The target was V-type proton ATPase subunit H: MDIRGAVDAAVPTNIIAAKAAEVRANLVNWQSYLQSQMISAEDCEFIKKFEVANSEEKQIILTKEGHQCAKTFLNLMAHISKEQTVQYILTLIDDTLQVMSEMMVEDIL

The starting antibody Fv, with VH and VL each numbered sequentially, was: VH: EVQLVQSGAEVKKPGSSVKVSCKASGGDFDYYEFSWVRQAPGQGLEWMGGINFLIDTLNYAQKFQGRVTITADESTSTAYMELSSLRSEDTAVYYCARTDYSKYDDIPSWGQGTLVTVSS VL: NFMLTQPHSVSESPGKTVTISCTRSSGSIGSYQVYWYQQRPGSAPTTVIYRNSNRPSGVPDRFSGSIDSSSNSASLTISGLKTEDEADYYCQSGGGSSFIKVFGGGTKLTVL

In silico complex, binder last:
Amino acid sequence: MDIRGAVDAAVPTNIIAAKAAEVRANLVNWQSYLQSQMISAEDCEFIKKFEVANSEEKQIILTKEGHQCAKTFLNLMAHISKEQTVQYILTLIDDTLQVMSEMMVEDIL
Amino acid sequence: EVQLVQSGAEVKKPGSSVKVSCKASGGDFDYYEFSWVRQAPGQGLEWMGGINFLIDTLNYAQKFQGRVTITADESTSTAYMELSSLRSEDTAVYYCARTDYSKYDDIPSWGQGTLVTVSS
Amino acid sequence: NFMLTQPHSVSESPGKTVTISCTRSSGSIGSYQVYWYQQRPGSAPTTVIYRNSNRPSGVPDRFSGSIDSSSNSASLTISGLKTEDEADYYCQSGGGSSFIKVFGGGTKLTVL
Repeated sequence: MDIRGAVDAAVPTNIIAAKAAEVRANLVNWQSYLQSQMISAEDCEFIKKFEVANSEEKQIILTKEGHQCAKTFLNLMAHISKEQTVQYILTLIDDTLQVMSEMMVEDIL
Repeated sequence: EVQLVQSGAEVKKPGSSVKVSCKASGGDFDYYEFSWVRQAPGQGLEWMGGINFLIDTLNYAQKFQGRVTITADESTSTAYMELSSLRSEDTAVYYCARTDYSKYDDIPSWGQGTLVTVSS
Repeated sequence: NFMLTQPHSVSESPGKTVTISCTRSSGSIGSYQVYWYQQRPGSAPTTVIYRNSNRPSGVPDRFSGSIDSSSNSASLTISGLKTEDEADYYCQSGGGSSFIKVFGGGTKLTVL
């Protein structure tokens, strides 16, 4: 009756996936960063737009505003140290890379 | 409403250090940003550094980097600023300013100021 | 990093209007929010404008703030000047590569 050991060995992977999903679901209060003068109005406007955009909208944004996207992520990573916020930014960067990969595949076809 | 009470005036010798306190009553400390600003006699306001608990940042003006240390004690809702290697040019009123980001408006409130006099 | 430049002093008669400028040396004035502080002699500063153009409760509506991207400057405008408005005024903004906050040099307003 101790099969729970094998189940427990599989749980760490499921817990990591659940943690990543939780991070993606918890939006950062970018307005507070803007009010404290820790991010620019341009970076704040970009990140608020990008984080709520679906995949197709993100493709359009990256096509038109790719330089701002890179600038915003570099600025955020350069001086934000709060662990929850850094983790959230990394999920957005991951989303960006996935969208860019999809754009390359679609261009071939 | 919320009062910022700073420690009393101090007279210091060159080469020593001073530590000024700033107690904030009320509110949620996790939403506070404290800034330290000094004003030499007849001069303007000069930002020294700040600590922001909402976004976990600690920054110093380059002029004071290496001489200033900003800390806080959550249990007493008190921020501290320590300035070392004091010189006569460090004679000034030292202000703390606090912003409470749990409020609708983000208006900095200022302490009464702490006069630090550096003389032989 | 950057500087904020204000006129050293301005003066005007009661009932008139004065504008105090605050010019940013590098980066855009519009990228970071601007605050204005009033300091009377012997007193701690108080906030008269936050987030470019908003007034705290208790600040008269004759105080207004604005941004001009073409001159890369912020302005504090005080209309209907009163003798009680005589004070030093400081602008403040932030940003730059080092997460800094910067005050302007201050402007002494004299009401004659």

All structures and binding outcomes described here were computed, not measured.

Our model suggested that the first mutant, VH I55L with VL S93L, greatly hindered recognition of the target. In the starting design, VH I55 in CDR-H2 lay against target Y33 and M38, while VL S93 in CDR-L3 only grazed target Q37. The mutant could not be placed reliably, leaving the responsible substitution unknown. The starting design remained the running best.

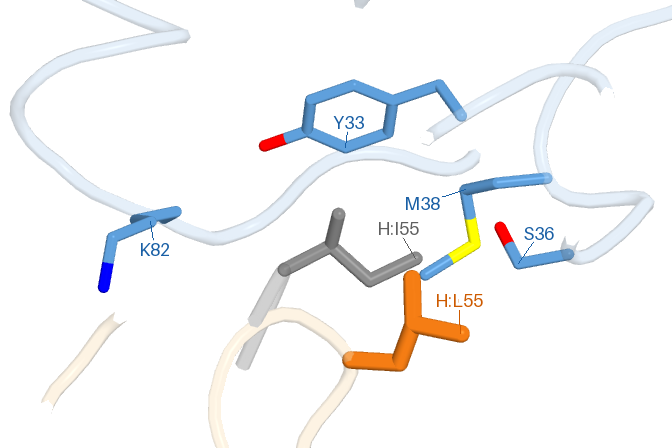
VH I55L is shown with the old side chain in gray, the new one in orange, and target Y33, S36, M38 and K82 in blue. The close-ups each come from a single predicted structure, whose polar contacts are dashed; the text follows the consensus of the predictions, so the two can differ.

For VL G95S, the predicted call was worse. This CDR-L3 glycine had made only marginal contact with target Q37, and the serine mutant gave no dependable structure. The loop may have lacked room for a side chain, or needed a backbone shape that glycine adopts more easily.

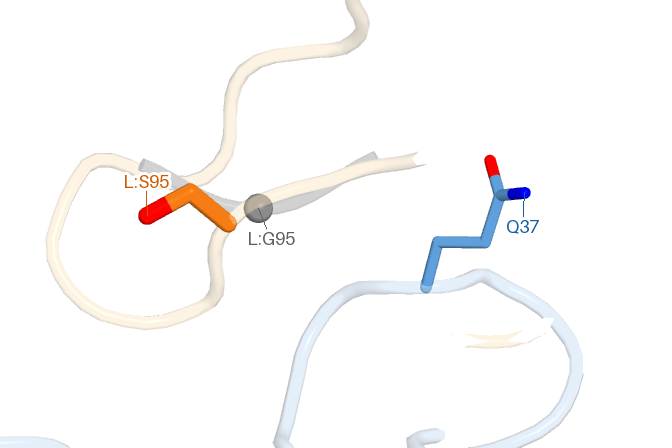
VL G95S is shown beside target Q37.

With VL S31G and VL R51Y in place, the binder was predicted to underperform the running best. VL S31 in CDR-L1 had hydrogen-bonded to target E42 and, backbone to backbone, to target A41. VL R51 in CDR-L2 had brushed target Q35. The mutant lost a hydroxyl and traded a flexible cation for an aromatic ring, but without a trustworthy pose the cost could not be traced to either.

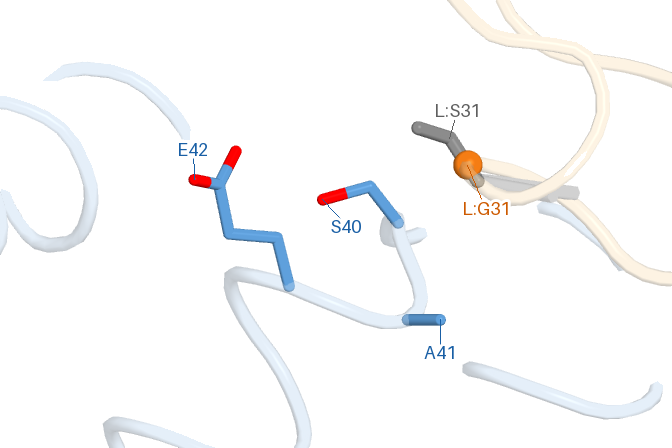
VL S31G is shown with target S40, A41 and E42.

The binder was next altered by VH I55L and VH D106E, and its predicted grip stayed about as it was. VH L55 covered target Y33 and M38 as isoleucine had. In CDR-H3, VH E106 kept the aspartate's hydrogen bond to target Q35 but lost its packing there, while VL R51 settled against that glutamine. Neither substitution was kept, though the tolerance of VH L55 here cast suspicion on VL S93L in the first mutant.

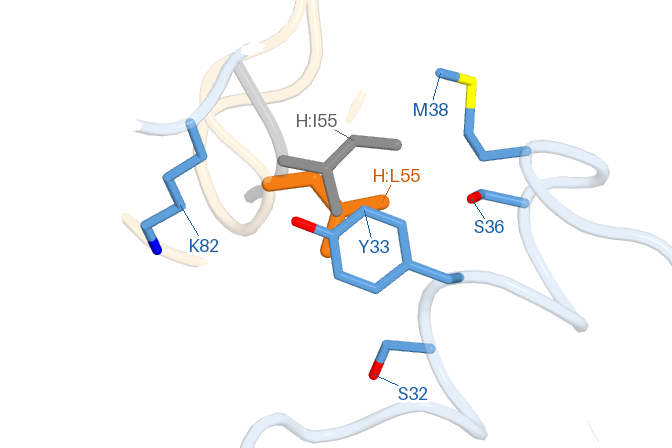
VH I55L is shown among target S32, Y33, S36, M38 and K82.

Our model suggested that VH Y101H with VL G95Y severely impaired recognition. VH Y101 in CDR-H3 had rested on target Q35 and S36, and VL G95 had skirted target Q37. No reliable complex emerged. A smaller, more polar ring at VH 101 could have weakened packing, and tyrosine was a bulky addition at VL 95, where even serine had fared poorly.

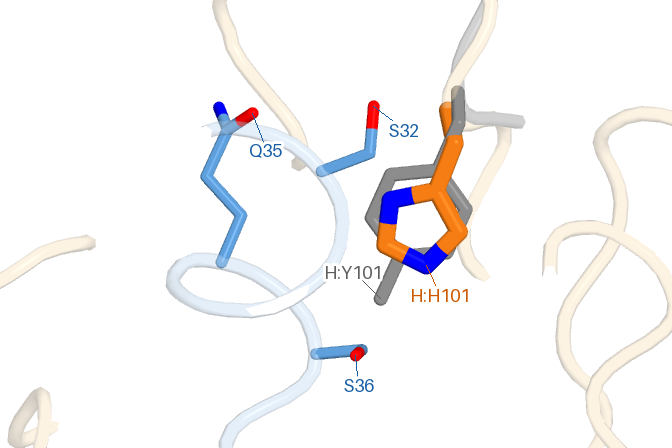
VH Y101H is shown laid onto the earlier design's pose, with target S32, Q35 and S36.

For VL S31H alone, the computed call was far worse. Serine had linked CDR-L1 to target A41 and E42 at the start of a helix, whereas the histidine mutant had no convincing placement. A hydrogen bond between backbones requires a close approach, which probably left little room for an imidazole ring.

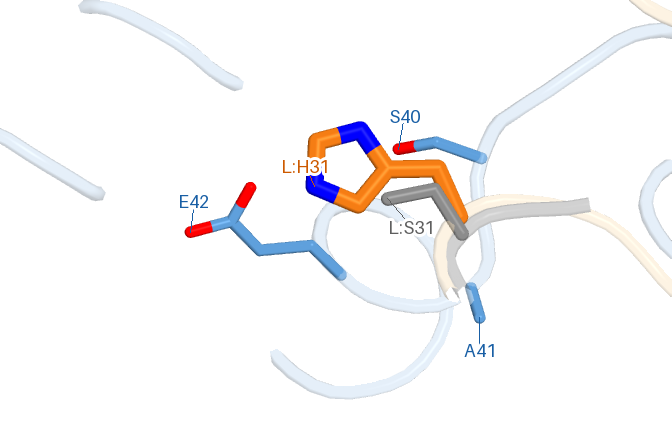
VL S31H is shown near target S40, A41 and E42.

With VH D106F and VL S31D in place, the modelled binder fell far short of the running best. Its pose was uncertain, so any explanation rested on the old contacts. Phenylalanine could not reproduce the side-chain hydrogen bond from VH D106 to target Q35, and aspartate at VL 31 would have brought a negative charge beside target E42. Either could have contributed.

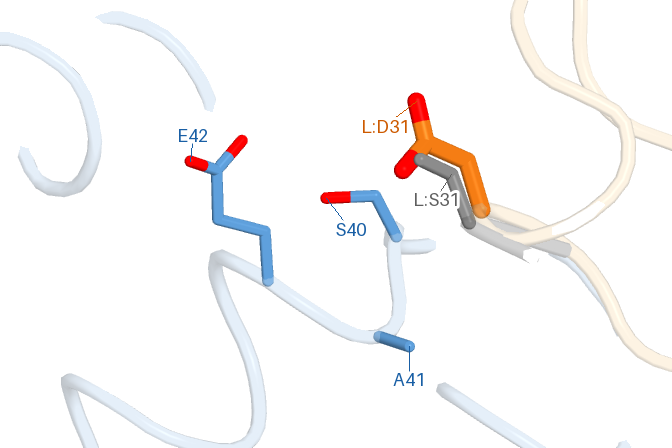
VL S31D is shown alongside target S40, A41 and E42.

Altering the binder by VH D106S and VL S31G left its predicted hold essentially unchanged. VH S106 scarcely reached target Q35 and lost the hydrogen bond, but VL R51 now leaned on that residue. VL G31 gave up the bond to target E42 while preserving the backbone bond to target A41. Both original side chains thus seemed dispensable in this combination, which made VL R51Y the likelier source of the earlier loss alongside VL S31G. The pair was not retained.

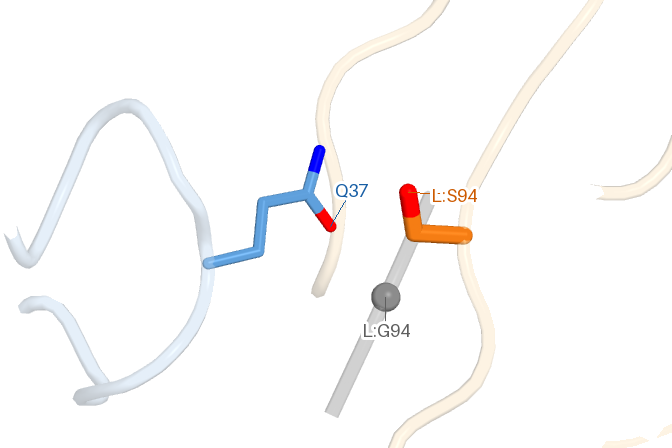

VL G94S is shown beside target Q37.Just before that pair, VL G94S had been tried alone, and our model suggested that it greatly hindered recognition. VL G94 in CDR-L3 had only skimmed target Q37, and the mutant yielded no dependable complex. As at VL 95, glycine probably mattered for loop shape or clearance more than for direct contact. The loop's intolerance of serine contrasted with VL 31, where both serine and glycine were accommodated.



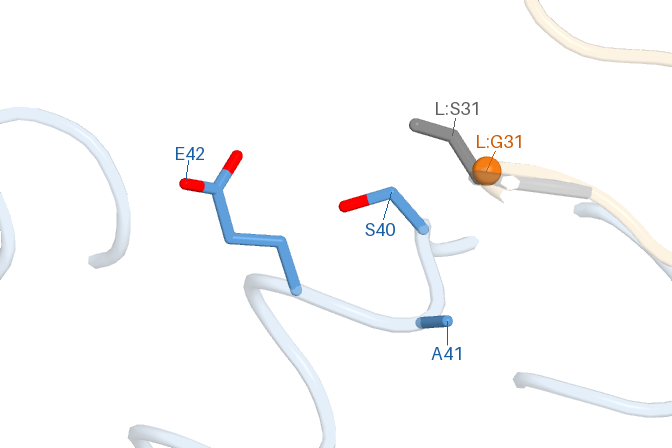
VL S31G is shown next to target S40, A41 and E42.

For VH E33L with VL Y32E, the predicted call was no real difference. VL Y32 in CDR-L1 had lain across target Q37, I39 and S40, and VH E33 in CDR-H1 had just reached target S36. Neither new residue held a steady contact, and the binder adopted a different pose. The contacts did not explain the level outcome, nor show that the tyrosine was expendable in the original pose. The mutant was set aside.

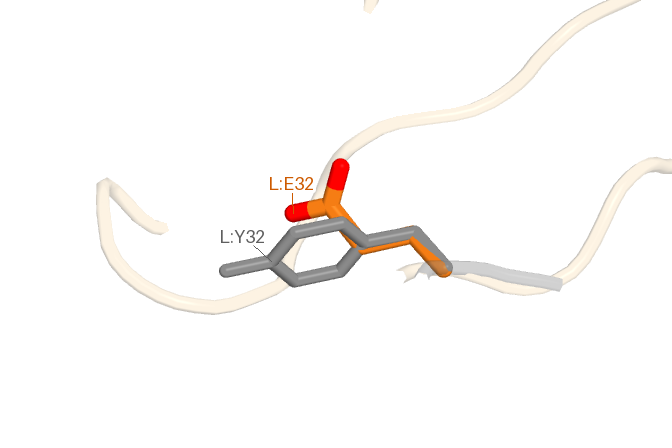
VL Y32E is shown with the old binder laid onto the new pose and no target residue close enough to draw.

With VL K101R in place, the binder was predicted to match the running best. The CDR-L3 lysine had hovered at the edge of target S36 and Q37, whereas arginine hydrogen-bonded to the backbone of the former and pressed against the latter. VH Y101 and VH K103 gained backbone hydrogen bonds to target S32 and Q35, respectively, and VL Q33 gained packing on target Q37. However, VL Q92 lost its bond to target Q37, and VH D56 its packing on target K82. The gains and losses may have cancelled, and lysine stayed.

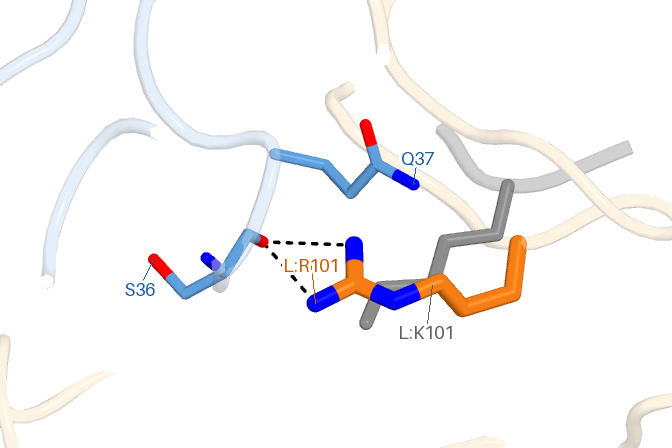
VL K101R is shown with target S36 and Q37.

The binder was then altered by VH I55F and VL F99L, and its computed grip remained much the same. The larger VH F55 extended beyond target Y33 and M38 to target S32 and S36. In CDR-L3, VL L99 kept the contact with target H79 and added target M38. VL R51 met target Q35 and VL S97 formed a backbone hydrogen bond to target H79, while VH D56 stopped packing against target K82. Broader contact brought no clear predicted benefit, so the starting design still stood.

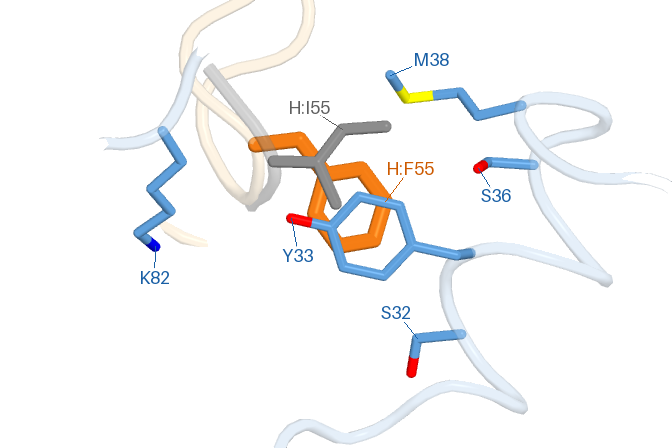
VH I55F is shown among target S32, Y33, S36, M38 and K82.

Our model suggested that VH I55L with VH D56E enhanced recognition, and this mutant became the running best. Both CDR-H2 residues kept their partners: VH L55 sat on target Y33 and M38, and VH E56 retained a backbone hydrogen bond to target S81 and packing against target K82. VL R51 again closed on target Q35. Glutamate's longer reach may have placed its charge more favorably near the target lysine, but the contacts did not establish this, and neither substitution was tested alone.

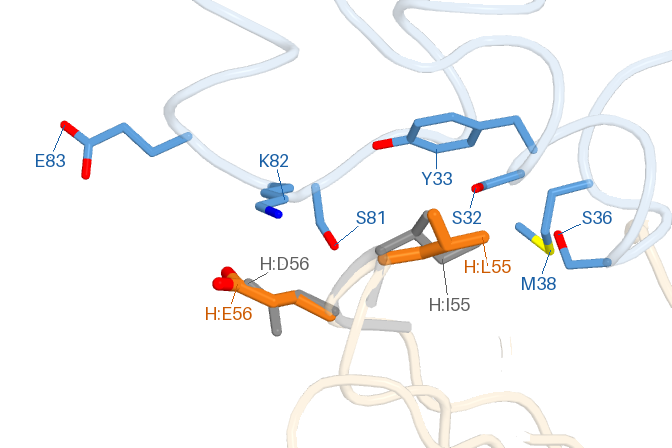
VH I55L and VH D56E are shown with target residues including Y33, M38, S81 and K82.

For VH E56Y with VH T57S, the modelled call was worse, and both were dropped. VH Y56 preserved the contacts with target S81 and K82, and VH S57 still touched target M38 as threonine had, so the contacts offered no explanation. Losing the negative charge near target K82, or a methyl group beside target M38, was a plausible cause.

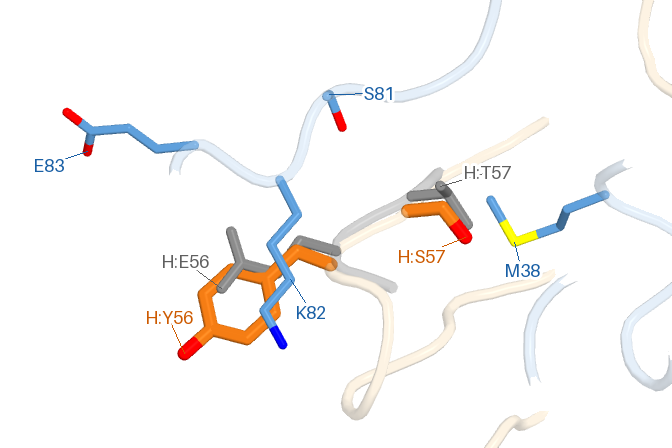
VH E56Y and VH T57S are shown with target M38, S81, K82 and E83.

With VL Q33Y in place, the binder was predicted to outbind the running best, and the substitution was carried forward. In the preceding design, this CDR-L1 glutamine had offered only a backbone hydrogen bond to target Q37. Tyrosine kept it, lay against target L34 and Q35, and hydrogen-bonded to target Q31. A ring with a polar tip seemed well suited to this helix face, covering its nonpolar surface while reaching a polar partner.

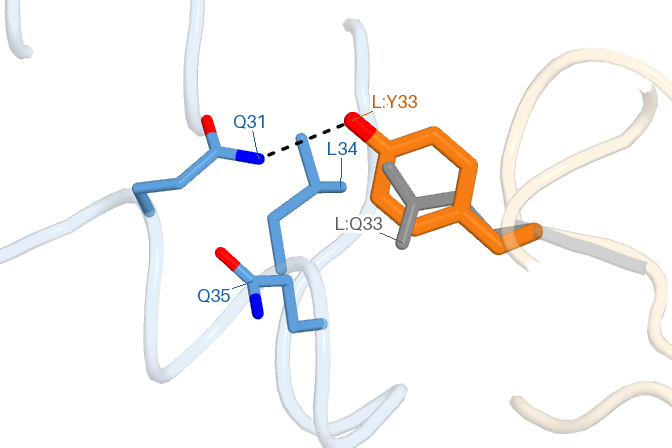
VL Q33Y is shown with target Q31, L34 and Q35, the old binder laid onto the new pose.

The binder was altered by VH Y101F and VL F99L, which tightened its predicted grip, and both were kept. VH F101 held on to target Q35 and S36 and also reached target S32. VL L99 touched target M38 and H79, as phenylalanine had in the running best. VH E33 and VH N52 gained hydrogen bonds to target S36, and VL R51 to target Q35, although VH L55 slipped off target M38. Trimming the side chains may have let neighboring polar groups seat better, but neither substitution could be credited alone.

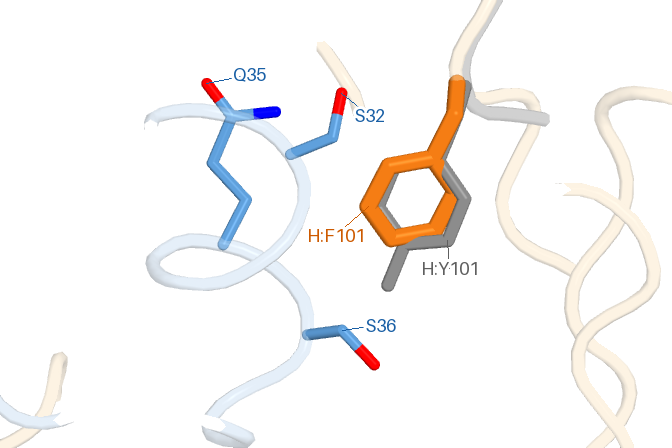
VH Y101F is shown against target S32, Q35 and S36.

The overall best design carried VH I55L, D56E and Y101F with VL Q33Y and F99L. It was predicted to bind far better than the start, through a confidently modelled interface.

Its sequence was: VH: EVQLVQSGAEVKKPGSSVKVSCKASGGDFDYYEFSWVRQAPGQGLEWMGGINFLLETLNYAQKFQGRVTITADESTSTAYMELSSLRSEDTAVYYCARTDFSKYDDIPSWGQGTLVTVSS VL: NFMLTQPHSVSESPGKTVTISCTRSSGSIGSYYVYWYQQRPGSAPTTVIYRNSNRPSGVPDRFSGSIDSSSNSASLTISGLKTEDEADYYCQSGGGSSLIKVFGGGTKLTVL

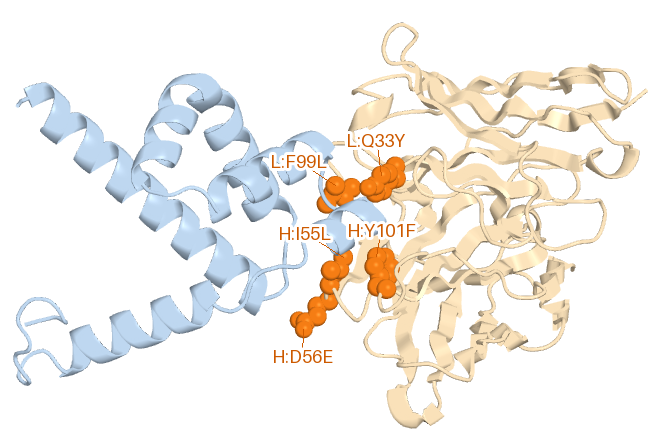
The whole final complex is shown with the target in pale blue, the binder in pale orange, and side chains that differ from the start as orange spheres.

The predictions favored a binder that surrounded target Q31 to E42 and also reached target H79 to K82. Packing came from tyrosine at VL 33 over target L34 and Q35, phenylalanine at VH 101 over target S32, Q35 and S36, and tyrosine at VL 32 along target Q37, I39 and S40. Hydrophobic residues suited VH 55 beside target Y33 and VL 99 beside target M38 and H79, with leucine sufficient at both. The best design also had glutamate at VH 56 near target K82 and threonine at VH 57 on target M38. Polar partners completed the site: VH D106 and VL R51 for target Q35, VH E33 and VH N52 for target S36, and VL Q92 for target Q37.

The predictions also favored keeping glycine at VL 94 and 95, and a small, uncharged residue at VL 31 for the backbone approach to target A41. They argued against serine at either glycine and histidine at VL 31. VL S31D, R51Y, S93L and G95Y, and VH E56Y, T57S, Y101H and D106F, deserved caution, although each lost only as part of a pair. Extra contacts did not always improve predicted binding, and some positions that scarcely met the target were among the least tolerant of change.